# Fitting a nanobody to a fish CARD protein

A lone tryptophan sits in a loop near the end of our target, a CARD domain-containing protein from the fish family Serrasalmidae. Beside it, helices present a mix of hydrophobic and charged side chains to a nanobody.

Target sequence: MVSYLISCCLQSKVFAPKNFVDSIRDQLIQRVSLVMPLADVLKSKEMLQKEAYAIIKAEKTPQDKMRALYDALDTEGRAAKAAFYEALKDQNPHLVKELVNGKIMRNWGQDSACYRKQMLK

Starting nanobody: QVQLQESGGGLEQPGGSLRLSCATSGVLSDLALVGWYRQAPGKQRELVATFAYDGRTKYADFVEGRFTISRDNAKNTVYLQMNGLRPEDTAVYYCHAMRVDLDTLLVQQYWGQGTQVTVSS

The predicted pose of the binder on its target:
Amino acid sequence: MVSYLISCCLQSKVFAPKNFVDSIRDQLIQRVSLVMPLADVLKSKEMLQKEAYAIIKAEKTPQDKMRALYDALDTEGRAAKAAFYEALKDQNPHLVKELVNGKIMRNWGQDSACYRKQMLK
Amino acid sequence: QVQLQESGGGLEQPGGSLRLSCATSGVLSDLALVGWYRQAPGKQRELVATFAYDGRTKYADFVEGRFTISRDNAKNTVYLQMNGLRPEDTAVYYCHAMRVDLDTLLVQQYWGQGTQVTVSS
């Protein structure tokens, strides 16, 4: 069996978890209805400050909760975003699969030159 | 991992038809992308057709409506119906698949061993 690495667009990874989390912000705002369970996991892992958690909880809509969650993630940095990805994958597995595959397909379909470069090995 | 086995190649006359099959050892609908590539002697391997996880298809310009990619998820099989064959279609045809591991965000590619298509001049 042969497995090829994608060297110009998709090295051995689609994204680092932080980069993927950043890239799907707008889709999560629109598509995630239960934001507090994600925030609860992050709080339990000490990846959210008490004040940020309270702000998220106080927001009236899932959309505004997700916006507030992202503000907190931007403040906390890479480790918090990796923990968020794990929580998102656990709680919304079908959405994560769709979004990951969608990112791959957009890159692959728009840049066939990248794929041709790997084939020229 | 995923194993791909092509079949259906052979010798045809110009204007003839062939149907290529690619049996996959994994769940076909879990793959981000499946497709067909071809390589003629002394030439680079080139895309023929792809079938994405969401059902979208893409064809190389040289196909000119003559080939159709399809899949049967129940049989975990991808097909390439080839009509209006020309001598220029003579090549080894390879099945290709892409999968993303959601835990690592690694892209894995898989290739079959290829099936020869020969169109007499």
């Amino acid at each position: 069996m042969v497995s090829y690495l994608i060297s110009c667009c998709l090295q051995s990874k689609v994204f680092a978890p932080k980069n993927f989390v950043d890239s799907i912000r707008d889709q999560l705002i629109q598509r995630v209805s239960l934001v507090m369970p994600l925030a609860d996991v992050l709080k339990s892992k000490e990846m959210l400050q008490k004040e940020a958690y309270a702000i998220i909880k106080a927001e009236k809509t899932p959309q505004d909760k997700m916006r507030a969650l992202y503000d907190a993630l931007d403040t906390e940095g890479r480790a918090a975003k990796a923990a968020f990805y794990e929580a998102l994958k656990d709680q919304n597995p079908h959405l994560v699969k769709e979004l990951v595959n969608g990112k791959i397909m957009r890159n692959w379909g728009q840049d066939s030159a990248c794929y041709r470069k790997q084939m020229l090995k | 991992q995923v194993q791909l086995q092509e079949s259906g190649g052979g010798l045809e006359q110009p204007g003839g038809s062939l149907r290529l099959s690619c049996a996959t050892s994994g769940v076909l609908s879990d793959l981000a992308l499946v497709g067909w590539y071809r390589q003629a002697p002394g030439k680079q391997r080139e895309l023929v057709a792809t079938f994405a996880y969401d059902g979208r298809t893409k064809y190389a310009d040289f196909v000119e409506g003559r080939f159709t990619i399809s899949r049967d998820n129940a049989k975990n099989t991808v097909y390439l119906q080839m009509n209006g064959l020309r001598p220029e279609d003579t090549a080894v045809y390879y099945c290709h698949a892409m999968r993303v591991d959601l835990d690592t965000l690694l892209v894995q590619q898989y290739w079959g061993q290829g099936t020869q298509v020969t169109v007499s001049s």

The structures and outcomes here all come from computation, not from experiment. Each variant is built from and compared with the template, meaning the best design so far. Numbering runs sequentially along each chain and follows no antibody scheme. Substitutions are always in the binder, and the residues they contact are the target's.

## The binding loops and the flanking lysines

The first variant combines D30E, M98I, L105V and Q108Y. The binder's Asp30 forms a salt bridge with target Lys97, Met98 rests on the tryptophan, Trp108, and Gln108 has no lasting partner. Leu105 lies against Pro17 and Tyr85, with a main-chain hydrogen bond to Val14.

Once these substitutions are introduced, the predicted interaction weakens greatly, and the template stays. Val105 touches Phe15 and Tyr85 but loses the hydrogen bond. Glu30 and Ile98 keep the old partners, and Tyr108 reaches Cys8 and Leu10. A shorter, branched residue at 105 may seat CDR3 poorly, though any of the four could be responsible.

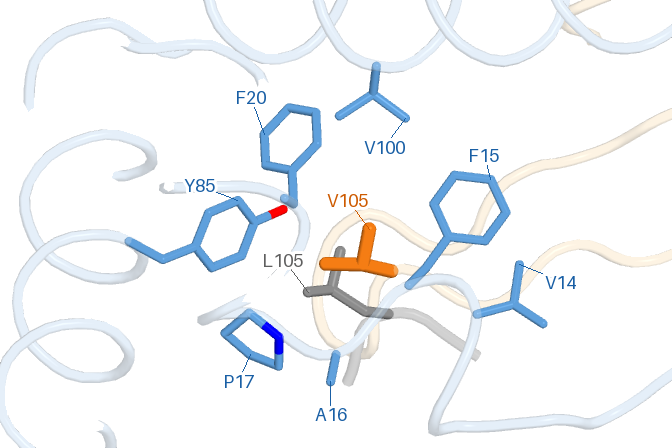
L105V near target Val14, Phe15, Pro17 and Tyr85, with the old side chain gray, the new one orange and target residues blue. The close-ups each come from a single predicted structure, whose polar contacts are dashed; the text goes by what most predictions agree on, which may be fewer bonds.

Next come L33P, Y53W, L106E and V107P. The binder's Leu33 touches Met105 and Trp108, while Tyr53 covers Asn101, Gly102 and Met105. Leu106 meets Ser12 and Lys13, and Val107 meets Leu10.

Against the template, this set is predicted to leave binding about unchanged, and it is not kept. In a shifted pose, Pro33 only grazes its partners and Glu106 disengages. Trp53 hydrogen-bonds to the Arg106 backbone, and Pro107 settles among Ile6, Leu10, Ile104 and Met105. Gains and losses may cancel.

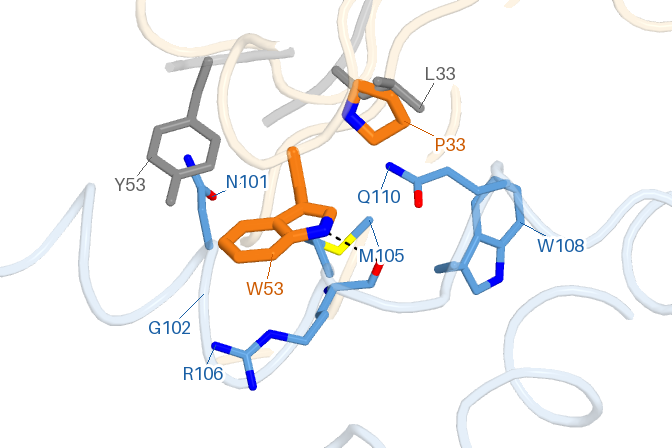
Y53W and L33P near target Met105, Arg106 and Trp108, with the old binder overlaid on the new pose.

L106Q alone replaces the binder leucine beside Ser12 and Lys13. Should it be adopted, the target is expected to be held about equally tightly, so the template stands. Gln106 finds no regular partner, which suggests that the leucine gains little from these polar neighbors.

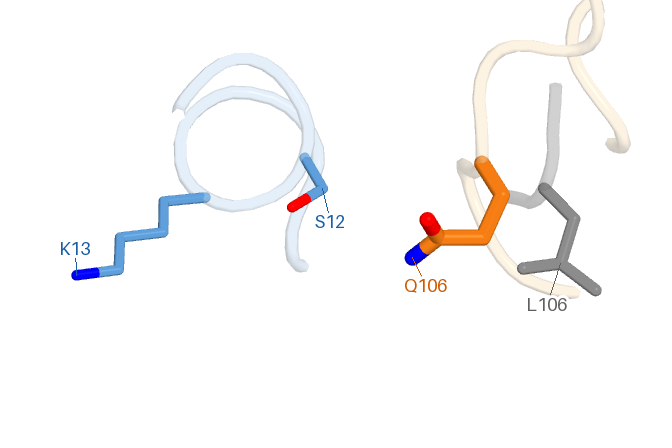
L106Q beside target Ser12 and Lys13.

Y53S, D103I and Y110F alter the binder's ring over Asn101, Gly102 and Met105, its salt bridge to Lys89, and a tyrosine without stable contacts. Under these substitutions, predicted binding is much worse, and they are dropped. Ser53 only brushes Asn101 and Met105, and Ile103 skims Glu86. Losing the ring's broad surface, the charge pair, or both probably accounts for it.

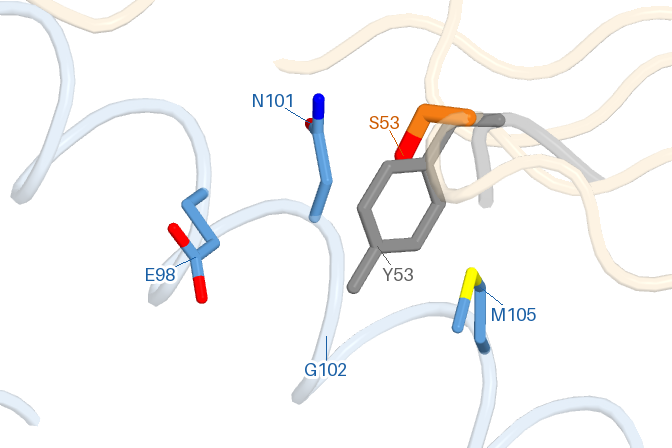
Y53S near target Asn101, Gly102 and Met105.

D30S now accompanies L33P and Y53W, changing the binder's partner for Lys97 along with two residues that touch Met105. With these introduced, the modelled interaction weakens, and the template is retained. The pose shifts, Ser30 loses contact, Pro33 keeps only Met105, and Trp53 lies against Glu98 and Asn101. The missing salt bridge is a plausible cause, but it is not tested alone.

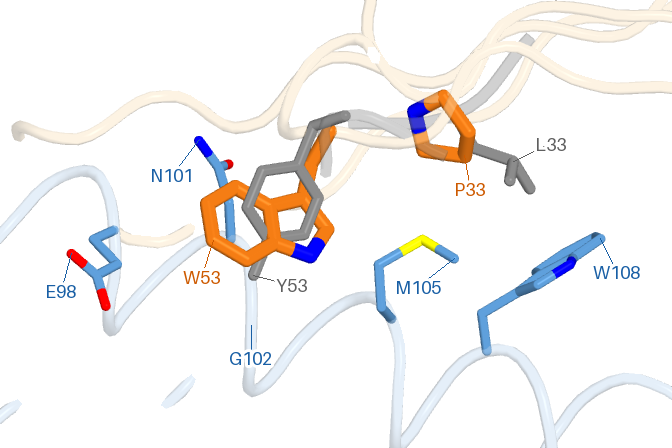
Y53W and L33P near target Glu98, Asn101, Met105 and Trp108.

## Target Met105 and the N-terminal helix

A52Y enlarges a CDR2 alanine that touches target Met105. Against the template, it is predicted to make a better binder, and this variant becomes the new template. Tyr52 has the same partner, in a shifted pose. Aromatic rings pair well with methionine's polarizable sulfur and offer more surface than a methyl group, which may explain the gain.

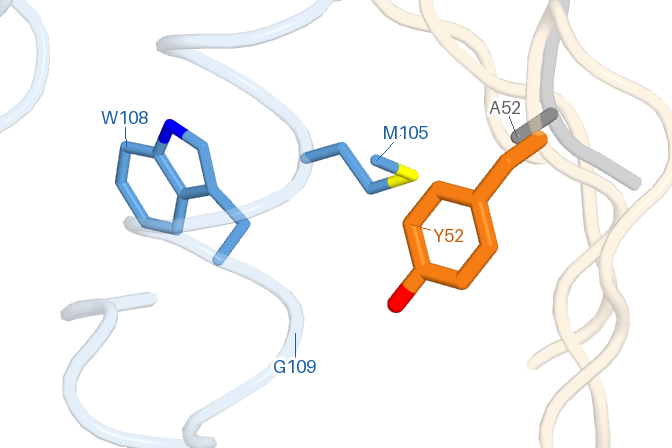
A52Y near target Met105, Trp108 and Gly109.

The next variant carries L31I, L106Q, V107I and Q108L. In the current pose, the binder's Leu31 grazes Asn101, Leu106 grazes Val14, Val107 leans on Lys13, and Gln108 has no settled contact.

Should these be adopted, the target is predicted to be held much more tightly, and all four enter the template. The pose shifts again. Ile107 nestles among Ser7, Leu10, Gln11 and Phe15, and the backbones of binder residues 105 and 107 hydrogen-bond to Gln11. The binder's Ser29 also gains a backbone bond to Lys97. Since the other new side chains make little or no contact, Ile107's added hydrophobic bulk is an attractive explanation, although this variant cannot separate the four.

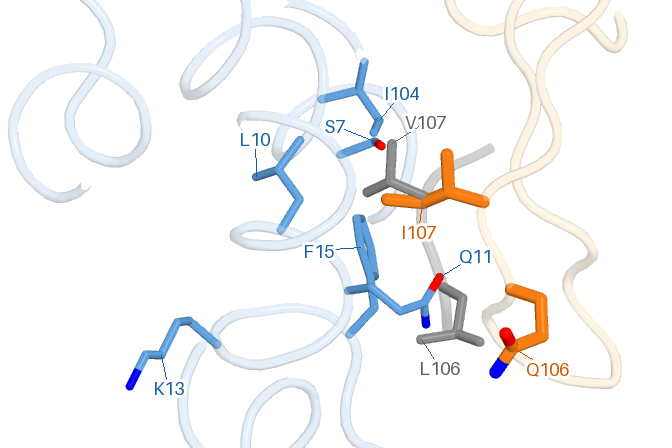
V107I and L106Q near target Ser7, Leu10, Gln11 and Phe15.

S29T, Y53F, L102G and D103Y follow. The binder's Ser29 bonds to Lys97, Tyr53 covers the helix around Gly102, and Asp103 pairs with Lys89. Leu102 lies against target Lys97 and Val100 while its backbone bonds to Tyr85.

Under this set, computed binding is worse, and the template holds. The nanobody docks differently: Thr29 is free, Phe53 moves to target Lys97 and Val100, Gly102 brushes Ala82, and Tyr103 meets Arg78. Trading leucine for flexible glycine may unseat CDR3, but the new pose obscures individual effects.

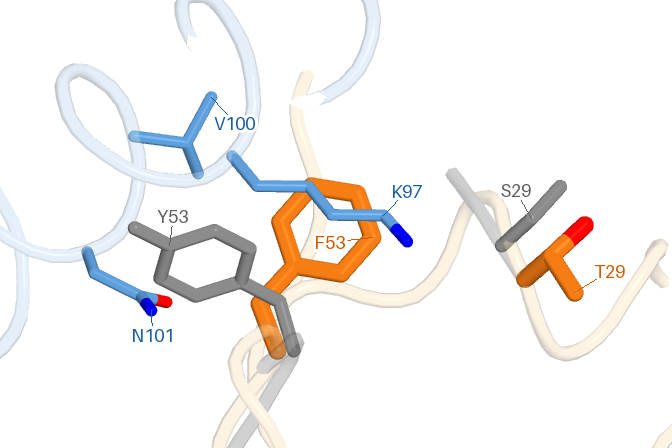
Y53F and S29T near target Lys97, Val100 and Asn101, with the old binder overlaid on the new pose.

Y52A returns the binder tyrosine on Met105 to alanine. Once it is introduced, the predicted interaction weakens sharply, so tyrosine stays. Ala52 still reaches Met105, while the binder's Ser29 loses its bond to Lys97. Merely touching the methionine seems no substitute for covering it with a ring.

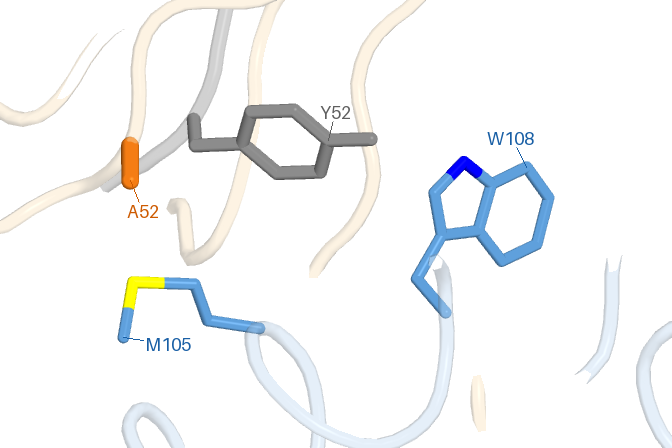
Y52A beside target Met105 and Trp108.

Another variant joins Y52A with M98A and I107V. These trim the binder's Tyr52 on Met105, Met98 on Ile104 and Trp108, and Ile107 on the N-terminal helix. Compared with the template, the result is predicted to be a far poorer binder and is set aside.

As the pose shifts, Ala98 retains only Trp108, Val107 moves to Lys13 and Ile104, and the hydrogen bonds to Gln11 disappear. Reduced packing is a likely cause, though Y52A is already very costly alone.

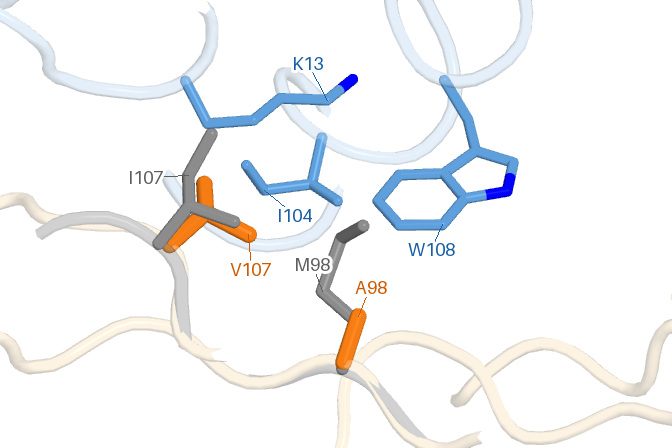
I107V and M98A near target Lys13, Ile104 and Trp108, with the old binder overlaid on the new pose.

## Around target Ile104 and Trp108

V34I, M98V and D103N arrive together. The binder's Val34 has no persistent target contact, Met98 rests on Ile104 and Trp108, and Asp103 pairs with Lys89. With these adopted, the target is expected to be held more tightly, and the variant becomes the template.

Ile34 stays off the interface, Val98 keeps the methionine's partners, and Asn103 replaces the salt bridge with a hydrogen bond. Nearby, the binder's Ile107 gains Ile104, and its Gln109 trades Ser7 for Ser3 and Trp108. The set may help CDR3 settle more snugly, but no single substitution can be credited.

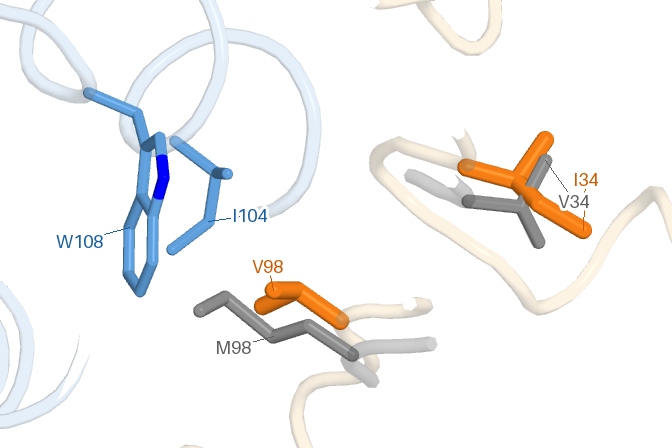
M98V and V34I with target Ile104 and Trp108.

R56Y replaces a CDR2 arginine that lies along target Met105. Under R56Y, modelled binding is far worse, and arginine is kept. Tyr56 still touches Met105, but the binder's Val98 loses Ile104, and its Leu105 loses Phe20 and the bond to Gln11. A rigid ring here may disturb the wider fit where a flexible arginine can adapt.

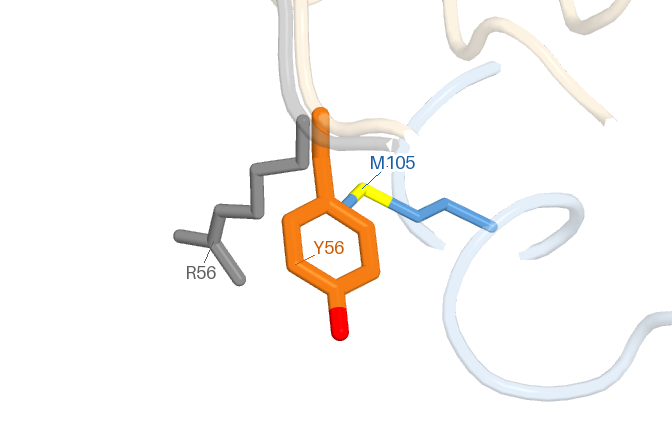
R56Y beside target Met105.

V98L lengthens the binder side chain against Ile104 and Trp108. Once it is introduced, the predicted interaction persists essentially unaltered, and the template keeps valine. Leu98 has the same partners, although the binder's Gln109 loses Trp108. Either aliphatic residue appears to suit this hydrophobic spot.

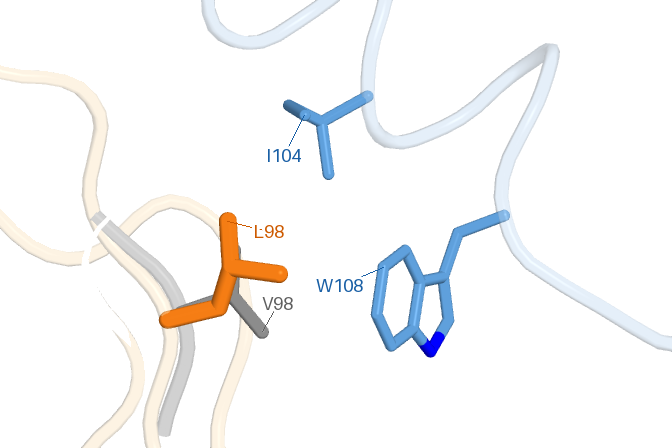
V98L beside target Ile104 and Trp108.

Y53H changes the binder ring over Asn101, Gly102 and Met105. Against the template, it is predicted to leave an about equally good binder, and it is not carried forward. His53 keeps Asn101 and Met105 but not Gly102, so a smaller ring seems to cover enough of the helix.

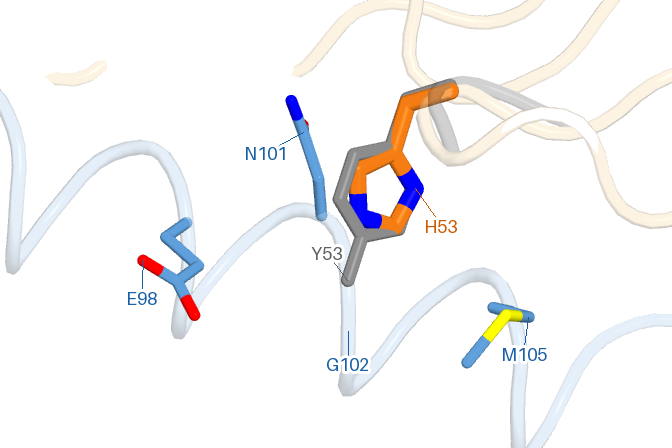
Y53H near target Asn101, Gly102 and Met105.

## Binder positions 52 and 107

Y52K puts lysine in place of the ring on target Met105. Should it be adopted, the target is predicted to be held much more weakly, so it is rejected. Lys52 still meets Met105, but the pose shifts: the binder's Arg56 leaves that methionine, and its Leu33 and Val98 leave Ile104. A long, charged chain apparently cannot stand in for a flat aromatic face.

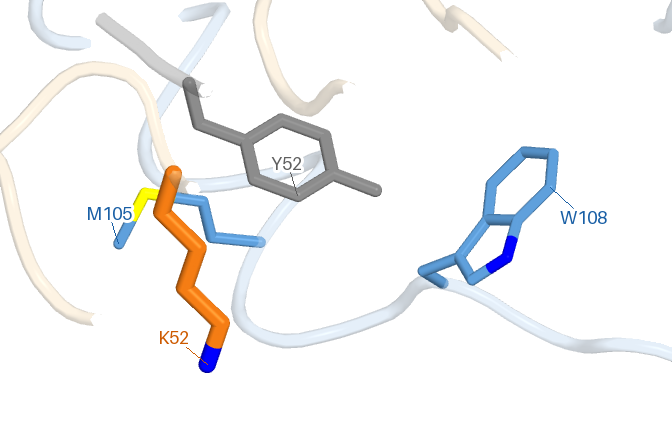
Y52K beside target Met105 and Trp108.

Y52Q, D54G and I107G change two binder residues on Met105 and the isoleucine lodged among Ser7, Leu10, Gln11, Phe15 and Ile104. Under this combination, computed binding is much worse, and the template remains.

In a shifted pose, Gln52 keeps Met105, Gly54 loses contact, and Gly107 only skims Lys13 and Ile104. Glycine has no side chain to fill the isoleucine's place, and the lost ring at 52 probably adds to the cost.

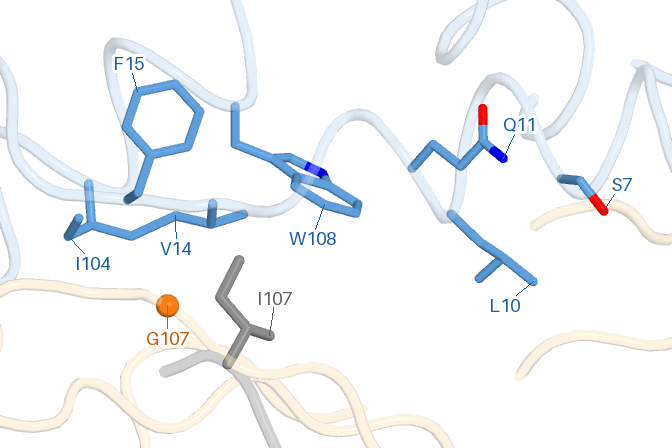
I107G near target Ser7, Leu10, Gln11, Phe15 and Ile104.

Y52A is now tried on the current template, where the tyrosine still rests on Met105. Once it is introduced, the modelled interaction weakens greatly, and the substitution is discarded. Ala52 retains Met105, but the pose shifts, the binder's Leu105 loses Gln11 and Phe20, and its Ile107 loses Ser7. The ring may therefore help position the whole nanobody, including CDR3.

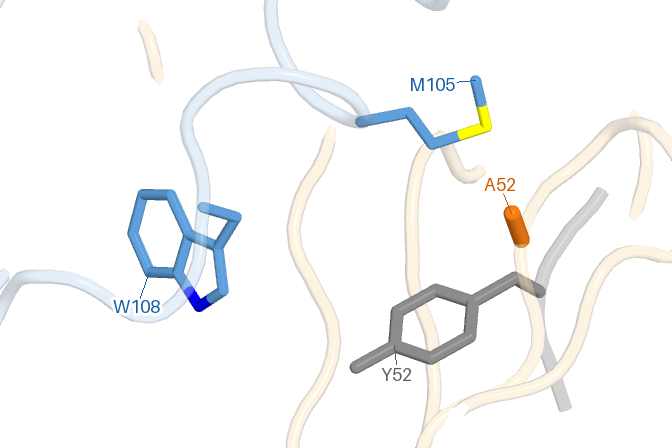
Y52A with target Met105 and Trp108.

I107Y replaces the binder isoleucine seated between the N-terminal helix and Ile104. Against the template, it is predicted to give a far poorer binder, so isoleucine stays. Tyr107 touches Leu10, Phe15 and Ile104, but the contact with Ser7 and the backbone bonds to Gln11 are gone. The ring is probably too bulky to let the loop lie close.

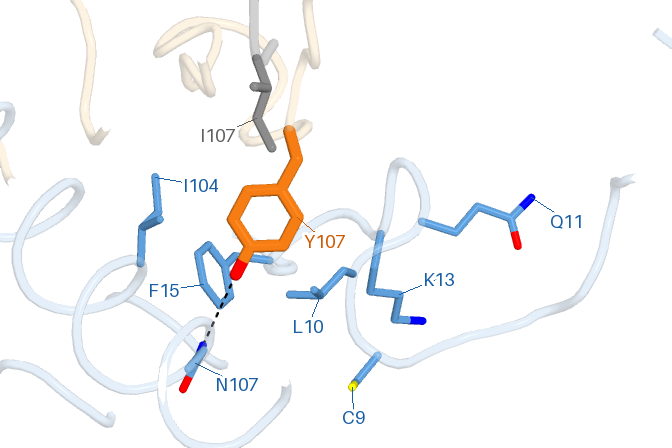
I107Y near target Leu10, Gln11, Phe15 and Ile104.

## The whole interface

The best design carries L31I, V34I, A52Y, M98V, D103N, L106Q, V107I and Q108L, and is predicted to bind far better than the starting nanobody, with a confidently modelled interface.

Final nanobody: QVQLQESGGGLEQPGGSLRLSCATSGVLSDIALIGWYRQAPGKQRELVATFYYDGRTKYADFVEGRFTISRDNAKNTVYLQMNGLRPEDTAVYYCHAVRVDLNTLQILQYWGQGTQVTVSS

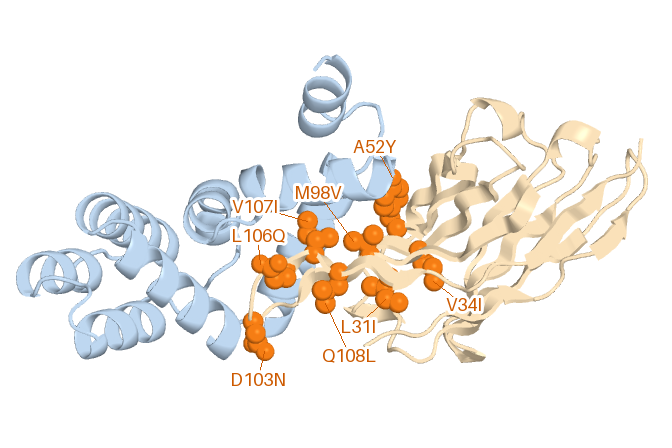
The final complex, with the target pale blue, the binder pale orange and side chains that differ from the start as orange spheres.

The predictions favor a binder that covers target Met105 with CDR2 while laying CDR3 against the N-terminal helix. The clearest preferences are tyrosine at binder position 52, over alanine or lysine, and isoleucine at 107, with the loop backbone close enough to bond to target Gln11. Binder position 98 accepts valine or leucine against Ile104 and Trp108, and 53 accepts tyrosine or histidine.

Evidence from combined substitutions is less direct, but favors keeping the binder's Leu102 and Leu105, Asp30 opposite Lys97, and a polar partner for Lys89 at 103. The predictions argue against removing the ring at binder position 52, placing tyrosine at 56 or 107, and, more tentatively, cutting well-seated hydrophobic side chains down to glycine.